Antibody variants against a valyl-tRNA synthetase

The surface this antibody covers is made of one face of a helix, the strands beside it and several loops. It belongs to a valyl-tRNA synthetase from Alphaproteobacteria, and the sequence here may be a single domain of that protein. Every structure and outcome below is computed, and none is measured.

Target: MDVTPLIPEGRQVVESYGGSRFRVTGTIYESSILVFPDRTLAWPVTTFEQIDAESLAAFHAEGMPPVDILLIGCGRQMRFIPADLRAALRAHGIVIDAMDTGAACRTYNVLMSEDRRVAAALIAVE

Starting antibody Fv: VH: QVQLQESGPGLVKPSQTLSLTCSFSGFSLSDMDFELGWIRQPSGKGLEWLAHIDYDDDKDYNPSLKSRLTISKDTSKNQVSLKITSVTAADTAVYFCAREQQLTRTFTSWGQGTLVTVSS VL: DIQMTQSTSSLSASVGDRVTITCRASQSVNLMLNWYQQKPGKAVKLLIYWASKLQSGVPSRFSGSGSGTDYTLTISSLQQEDFATYFCQQVFKLPLTFGQGTKLEIK

Predicted starting complex, target first:
Amino acid sequence: MDVTPLIPEGRQVVESYGGSRFRVTGTIYESSILVFPDRTLAWPVTTFEQIDAESLAAFHAEGMPPVDILLIGCGRQMRFIPADLRAALRAHGIVIDAMDTGAACRTYNVLMSEDRRVAAALIAVE
Amino acid sequence: QVQLQESGPGLVKPSQTLSLTCSFSGFSLSDMDFELGWIRQPSGKGLEWLAHIDYDDDKDYNPSLKSRLTISKDTSKNQVSLKITSVTAADTAVYFCAREQQLTRTFTSWGQGTLVTVSS
Amino acid sequence: DIQMTQSTSSLSASVGDRVTITCRASQSVNLMLNWYQQKPGKAVKLLIYWASKLQSGVPSRFSGSGSGTDYTLTISSLQQEDFATYFCQQVFKLPLTFGQGTKLEIK
């Protein structure tokens, strides 16, 4: 058996990425994704430039788990998040941290394994 | 039963190309969970990561050796190869291949290693 | 590059002793720190991943702790088979880097 983090049942774990896919808790997604502690959604964003406040609105929508930290997986390389987008999420108590998609997957899993209020928006990479 | 085995030339002359092969079983690089990495250990020294390759042929190299390294795979044969060009005595080491789990970025299973000596 | 330092290159201890091995990173690695055991003539073995998570099949006398830049591996009651060299590794950023190792000798 491979290493698997001890994460509570029902929590999402990004198990693998690449080839324009993710596997999250046994389910394959062939797109970019939004990862919440309790669910994962397909995300129609395919490029960093398409990210805006509306495309991230699910992270503060009614009925969604509370999030303190939002990880942005920018694709193959880290990109800078515009100040107005940071401010828009900050108004809802969410701190954005941007990195390449692989780093975001791993950081999400570690923070989730430590019971942090973390979520991720991940652009698929080849 | 995950098993990995390195094979290499044993002795290589300076300036030549060192070629290594990792043959493995018990997992497949067609599985997006896994990557295959190469690590080396000079005698009496620590471990140095060299490169890894995933199921989608995506590769990363240690930048200190990047211009000299080429990693490649043959998924149908369960083999991964590493080439190091223009070798010197500093490349004398035991070379390991290891299965890397992408989820944790952890080398979960290692080969026993193969010694390569660079000597004139 | 993130440099990993194991300040002690060699330790001697007796069977039954509690042993602590330390590892320091040149910058925070956010718990993405692994521990490995190496014995001569044998394959390297993963003990601990993500600072504190025990790998399946590893005896419970092994444990890991730490955060930020400072991490430790602890063997609570040393056994004869624990004579080995122990390496830490950060997996936070490429290139992946290892500590230089701590050799544990049993008296």

Residues are numbered sequentially along each chain, not by an antibody scheme. Each trial mutates the current lead, initially the starting antibody, and is compared with it.

Trial 1 changes light-chain methionine 32 to phenylalanine in CDR-L1. The methionine rests against Arg106, Thr107 and Val110 on the target helix. Is this variant worth pursuing for binding?

Result: Not for binding, which is predicted to be about the same. The ring covers the same residues, suggesting that either hydrophobic side chain suits this patch. Methionine stays.

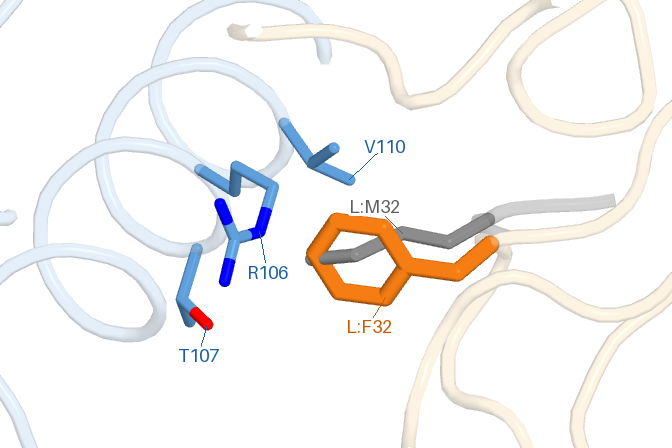
Light-chain methionine 32 (gray) to phenylalanine (orange), with target Arg106, Thr107 and Val110 in blue. Throughout, dashed lines are the polar contacts of just the one model drawn; a bond that most other predictions lack is treated as absent in the text.

Trial 2 combines heavy-chain glutamine 101 to histidine, light-chain methionine 32 to phenylalanine and light-chain lysine 53 to arginine. The glutamine, in CDR-H3, hydrogen-bonds to the backbone of target Val3. The methionine lies on the helix, and the CDR-L2 lysine forms a salt bridge with target Glu114. Does the combination improve recognition?

Result: No, predicted recognition is far worse, and the set is dropped. The antibody cannot be placed reliably on the target. Phenylalanine is tolerated alone, so suspicion falls on the other mutations or on the combination.

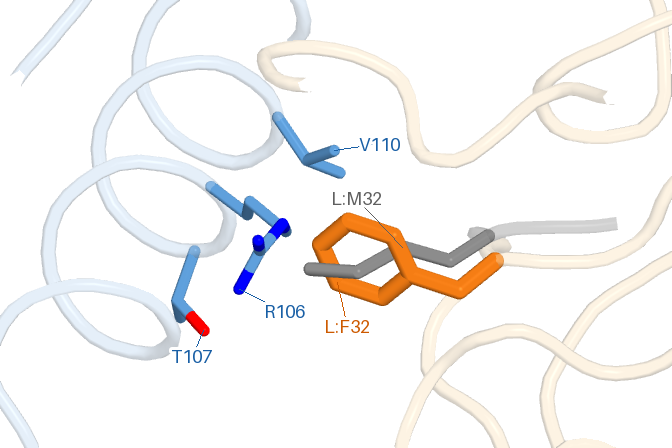
Light-chain methionine 32 to phenylalanine, beside target Arg106, Thr107 and Val110.

Trial 3 changes heavy-chain aspartate 33 to glutamine in CDR-H1, where the aspartate makes a salt bridge with target Arg23. Is binding tighter, looser or the same?

Result: About the same, as modelled. Glutamine gives up the salt bridge and leans on target Met1, so that charge pair seems dispensable. The current lead is unchanged.

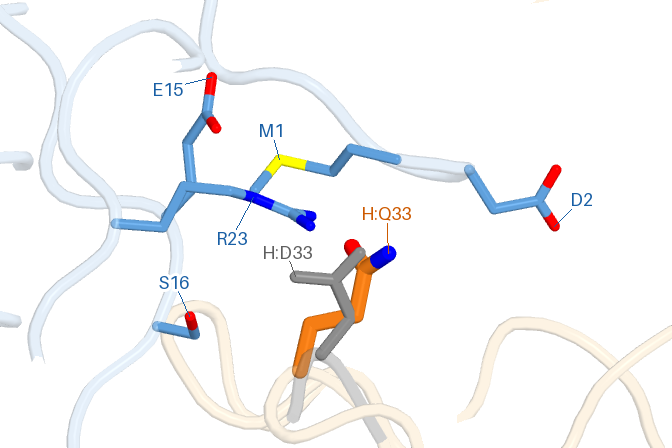
Heavy-chain aspartate 33 to glutamine, with target Met1, Ser16 and Arg23.

Trial 4 changes heavy-chain aspartate 56 to asparagine in CDR-H2. The aspartate only grazes target Gly19 and Glu126. Is this variant worth pursuing?

Result: Yes, it is predicted to bind better, and it becomes the current lead. Asparagine hydrogen-bonds to the backbone of target Glu126. It probably helps by offering a hydrogen-bond donor and removing a negative charge near an acidic residue. Heavy-chain Leu103 also picks up target Val14, Ser16 and Tyr17, but it does so in trials 1 and 3 without benefit.

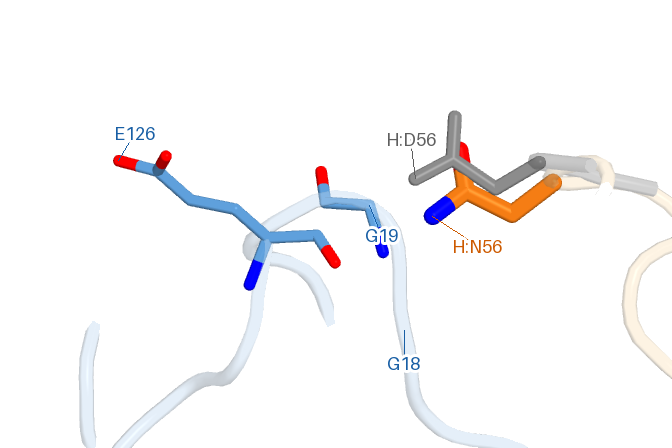
Heavy-chain aspartate 56 to asparagine, near target Gly18, Gly19 and Glu126.

Trial 5 changes heavy-chain glutamine 102 to glutamate in CDR-H3. The glutamine lies against target Tyr17 and hydrogen-bonds to its backbone, while its own backbone bonds to target Arg106. Does the mutation improve recognition?

Result: No, computed recognition worsens sharply, so glutamine stays. Glutamate loses those bonds and touches target Ser16 instead, and the salt bridge from heavy-chain Asp58 to target Arg76 disappears. The side chains are nearly identical in shape, but glutamate lacks the amide donor that the target backbone probably needs.

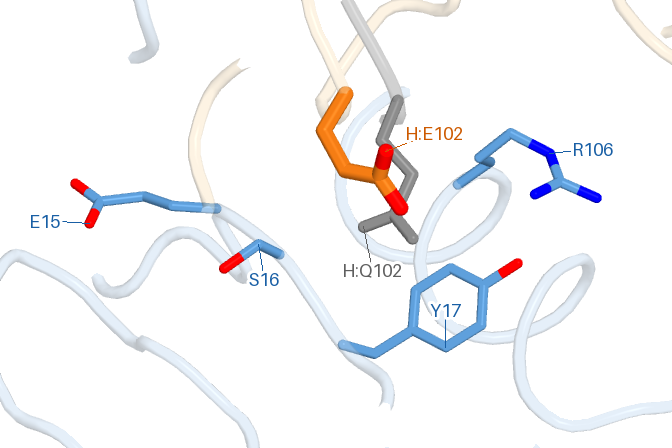
Heavy-chain glutamine 102 to glutamate, with target Ser16, Tyr17 and Arg106.

Trial 6 changes heavy-chain asparagine 56 to methionine, replacing the residue bonded to the backbone of target Glu126. What is the verdict: tighter, looser or the same?

Result: Looser, by prediction, and asparagine is kept. Methionine contacts target Gly19 but loses the hydrogen bond, and heavy-chain Leu103 loses some of its packing. Both side chains are neutral, so asparagine's polar amide appears to matter beyond the absence of charge.

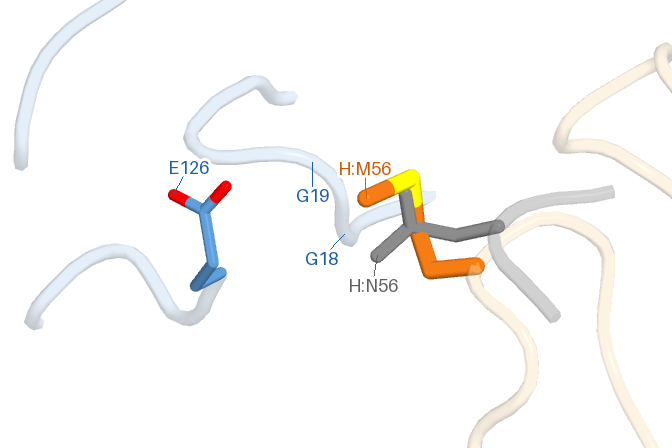
Heavy-chain asparagine 56 to methionine, near target Gly18, Gly19 and Glu126.

Trial 7 makes three heavy-chain mutations: tyrosine 55 to lysine, leucine 103 to glutamate and threonine 106 to methionine. The CDR-H2 tyrosine hydrogen-bonds to the backbone of target Gly18 and Gly19. In CDR-H3, the leucine nestles among target Val14 through Tyr17, Cys105 and Arg106, while the threonine brushes target Val3. Is this variant worth pursuing?

Result: No, it is predicted to bind far worse and is set aside. No dependable bound arrangement emerges. Putting a negative charge in the leucine's place beside target Glu15 is a plausible cause, but the three effects cannot be separated.

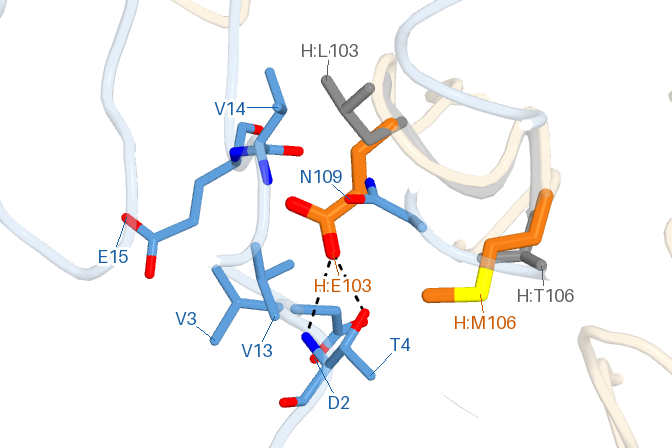
Heavy-chain leucine 103 to glutamate and threonine 106 to methionine, with target Val3, Val14, Glu15 and Asn109.

Trial 8 changes heavy-chain glutamine 102 to isoleucine, at the position bonded to target Tyr17 and Arg106. Does this improve recognition of the target?

Result: No, modelled recognition is much worse, and glutamine remains. Like glutamate, isoleucine touches target Ser16 and loses the hydrogen bonds. A charged and a hydrophobic replacement fare alike, which points to the missing amide as the shared problem.

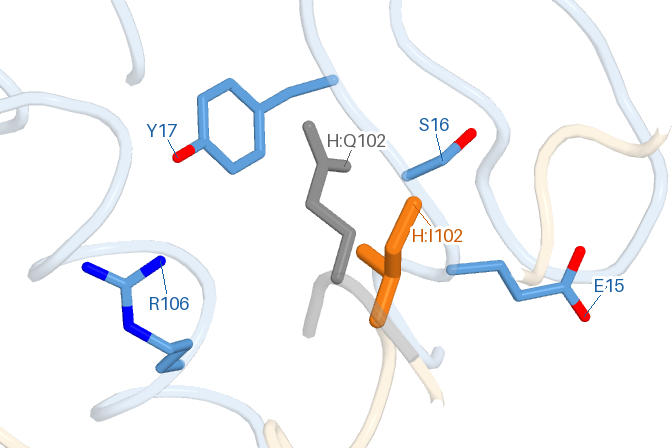
Heavy-chain glutamine 102 to isoleucine, with target Ser16, Tyr17 and Arg106.

Trial 9 changes light-chain tyrosine 49 to serine. This framework tyrosine presses against target Val3 and hydrogen-bonds to the backbone of target Thr4. Is binding tighter, looser or the same?

Result: Far looser in the prediction, so tyrosine stays. Serine makes no lasting contact, and the antibody shifts, breaking contacts with target Asp2, Gly18 and Val110. The large ring may help set the angle at which the antibody sits.

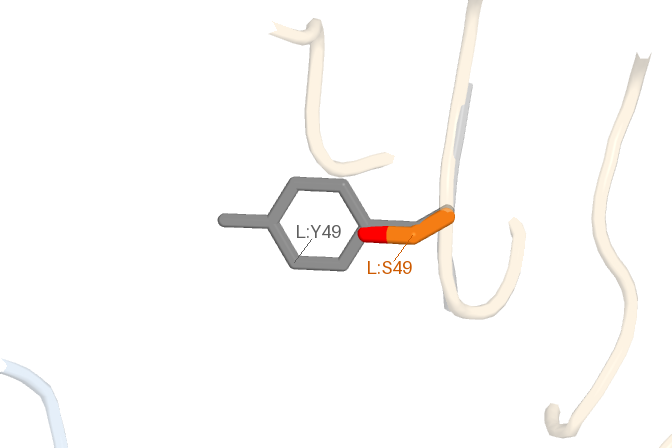
Light-chain tyrosine 49 to serine, with the previous antibody overlaid on the new pose.

Trial 10 combines heavy-chain threonine 106 to tryptophan with light-chain lysine 53 to arginine and light-chain glutamine 55 to valine. The threonine skims target Val3, the lysine pairs with target Glu114, and the CDR-L2 glutamine lightly touches target Asp2 and Val3. Is the combination worth pursuing?

Result: No, it is expected to bind far worse and is dropped. The modelled complex is too uncertain for contacts to explain why. Tryptophan may be too bulky, and the arginine also appears in trial 2, but neither is tested alone.

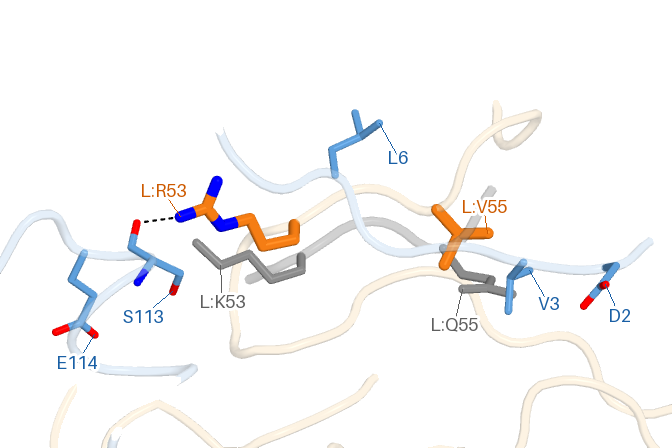
Light-chain lysine 53 to arginine and glutamine 55 to valine, with target Asp2, Val3, Ser113 and Glu114.

Trial 11 changes heavy-chain tyrosine 55 to phenylalanine. The tyrosine lies on target Gly18 and hydrogen-bonds to the backbone there and at Gly19. Does the mutation improve recognition?

Result: Yes, predicted recognition improves greatly, making this the current lead. The ring stays on target Gly18 without the hydrogen bonds, and light-chain Trp50 gains contact with target Ser113. The contacts do not readily explain so large a gain. Perhaps the hydroxyl's bonds do not repay the cost of taking it out of water.

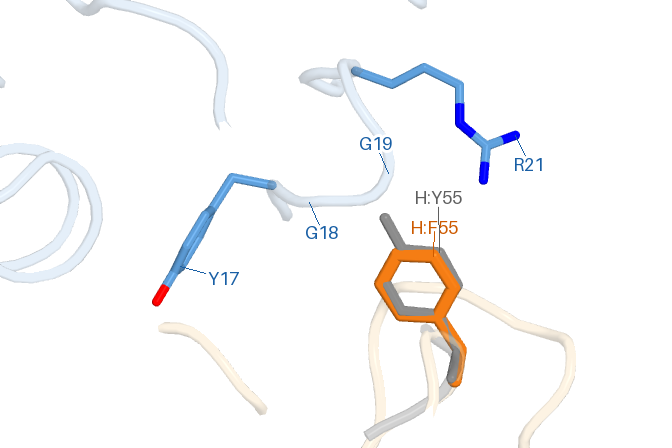
Heavy-chain tyrosine 55 to phenylalanine, beside target Tyr17, Gly18, Gly19 and Arg21.

Trial 12 changes heavy-chain glutamine 101 to asparagine. In the current lead, the glutamine simply rests on target Val3. Tighter, looser or the same?

Result: Computed binding is about the same, and the current lead stands. The shorter amide keeps that contact and adds a hydrogen bond to the backbone of target Val3, which apparently brings little net benefit.

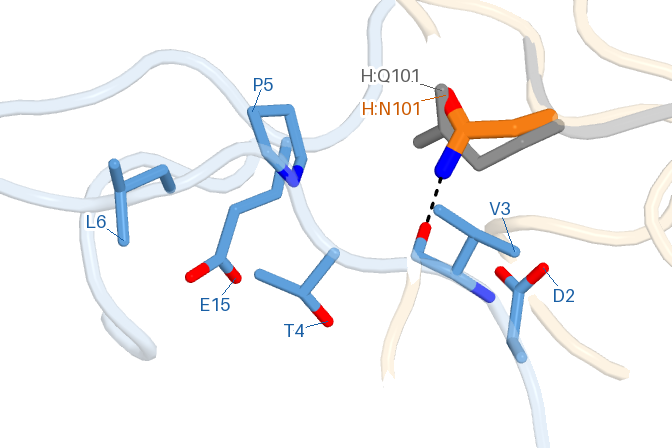
Heavy-chain glutamine 101 to asparagine, with target Asp2 through Leu6 and Glu15.

Trial 13 makes three heavy-chain mutations: phenylalanine 34 to serine, glutamine 101 to asparagine and threonine 106 to serine. The CDR-H1 phenylalanine just reaches target Asp2, the glutamine touches target Val3, and the threonine now has no consistent target contact. Is this variant worth pursuing?

Result: Yes, it is predicted to bind better, and all three mutations enter the current lead. None of the new residues holds a stable contact with the target. Heavy-chain Leu103 regains target Val14, while heavy-chain Met32 loses target Tyr17. Smaller side chains may let the loops settle differently, but the contacts give no clear explanation and no single mutation can take the credit.

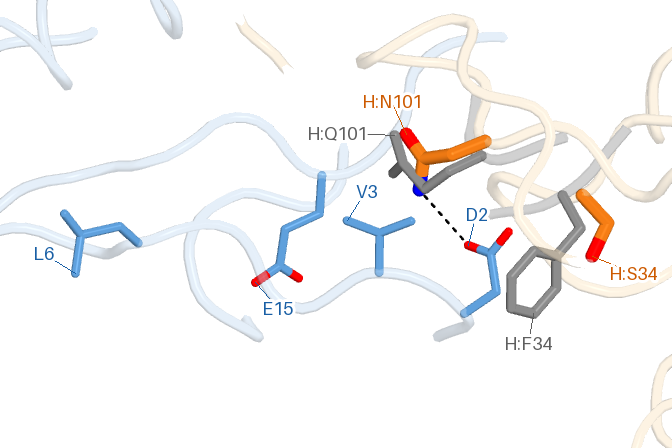
Heavy-chain glutamine 101 to asparagine and phenylalanine 34 to serine, with target Asp2, Val3, Leu6 and Glu15.

Trial 14 changes heavy-chain arginine 99 to lysine in CDR-H3. The arginine pairs with target Asp2 in the starting antibody but has no regular target partner in the current lead. Does lysine improve recognition?

Result: No, predicted recognition is essentially unaffected, and arginine stays. Lysine only brushes target Met1, consistent with a position that now contributes little directly.

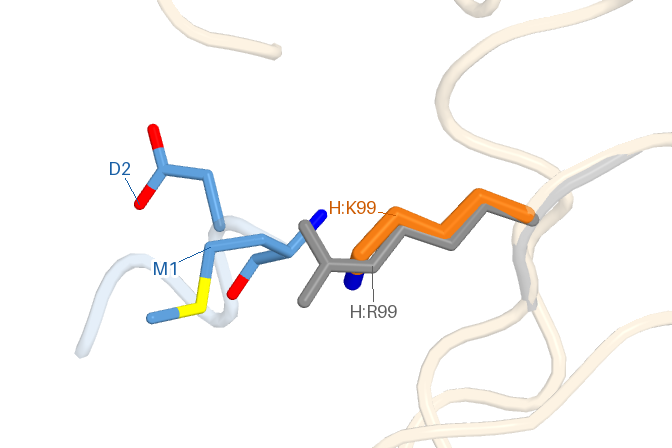
Heavy-chain arginine 99 to lysine, near target Met1 and Asp2.

The best design overall comes from trial 13, with a confidently modelled interface and far better predicted binding than the start. It carries heavy-chain Ser34, Phe55, Asn56, Asn101 and Ser106, and its light chain is unchanged.

Final antibody Fv: VH: QVQLQESGPGLVKPSQTLSLTCSFSGFSLSDMDSELGWIRQPSGKGLEWLAHIDFNDDKDYNPSLKSRLTISKDTSKNQVSLKITSVTAADTAVYFCARENQLTRSFTSWGQGTLVTVSS VL: DIQMTQSTSSLSASVGDRVTITCRASQSVNLMLNWYQQKPGKAVKLLIYWASKLQSGVPSRFSGSGSGTDYTLTISSLQQEDFATYFCQQVFKLPLTFGQGTKLEIK

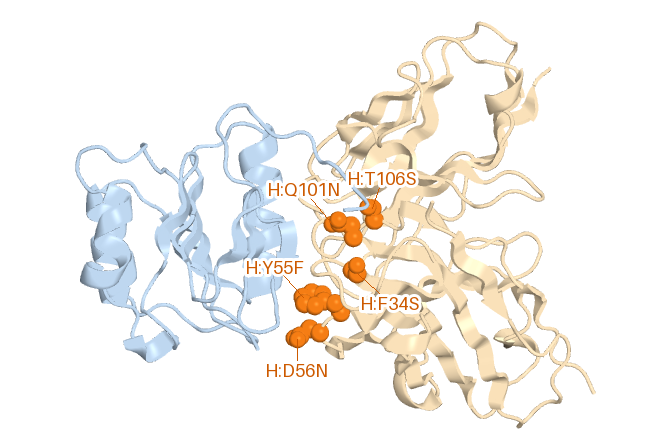
The final complex, with the target pale blue, the antibody pale orange and side chains that differ from the start as orange spheres.

The predictions favor a binder that meets this target's exposed backbone with neutral amides: heavy-chain Gln102 at target Tyr17 and heavy-chain Asn56 at target Glu126. Over target Gly18, they prefer phenylalanine to tyrosine at heavy-chain position 55. Heavy-chain Leu103 provides hydrophobic packing between strand and helix, though it is never mutated alone.

Light-chain Leu31, Met32 and Trp50 cover the helix around target Val110, with phenylalanine tolerated in place of the methionine. Salt bridges join light-chain Lys53 to target Glu114, heavy-chain Asp58 to target Arg76 and heavy-chain Asp33 to target Arg23, although the last appears optional.

The predictions disfavor glutamate or isoleucine at heavy-chain position 102, methionine at heavy-chain position 56 and serine in place of light-chain Tyr49. Combinations containing heavy-chain Glu103 or light-chain Arg53 also fare badly, so both deserve caution even though their individual effects are unknown.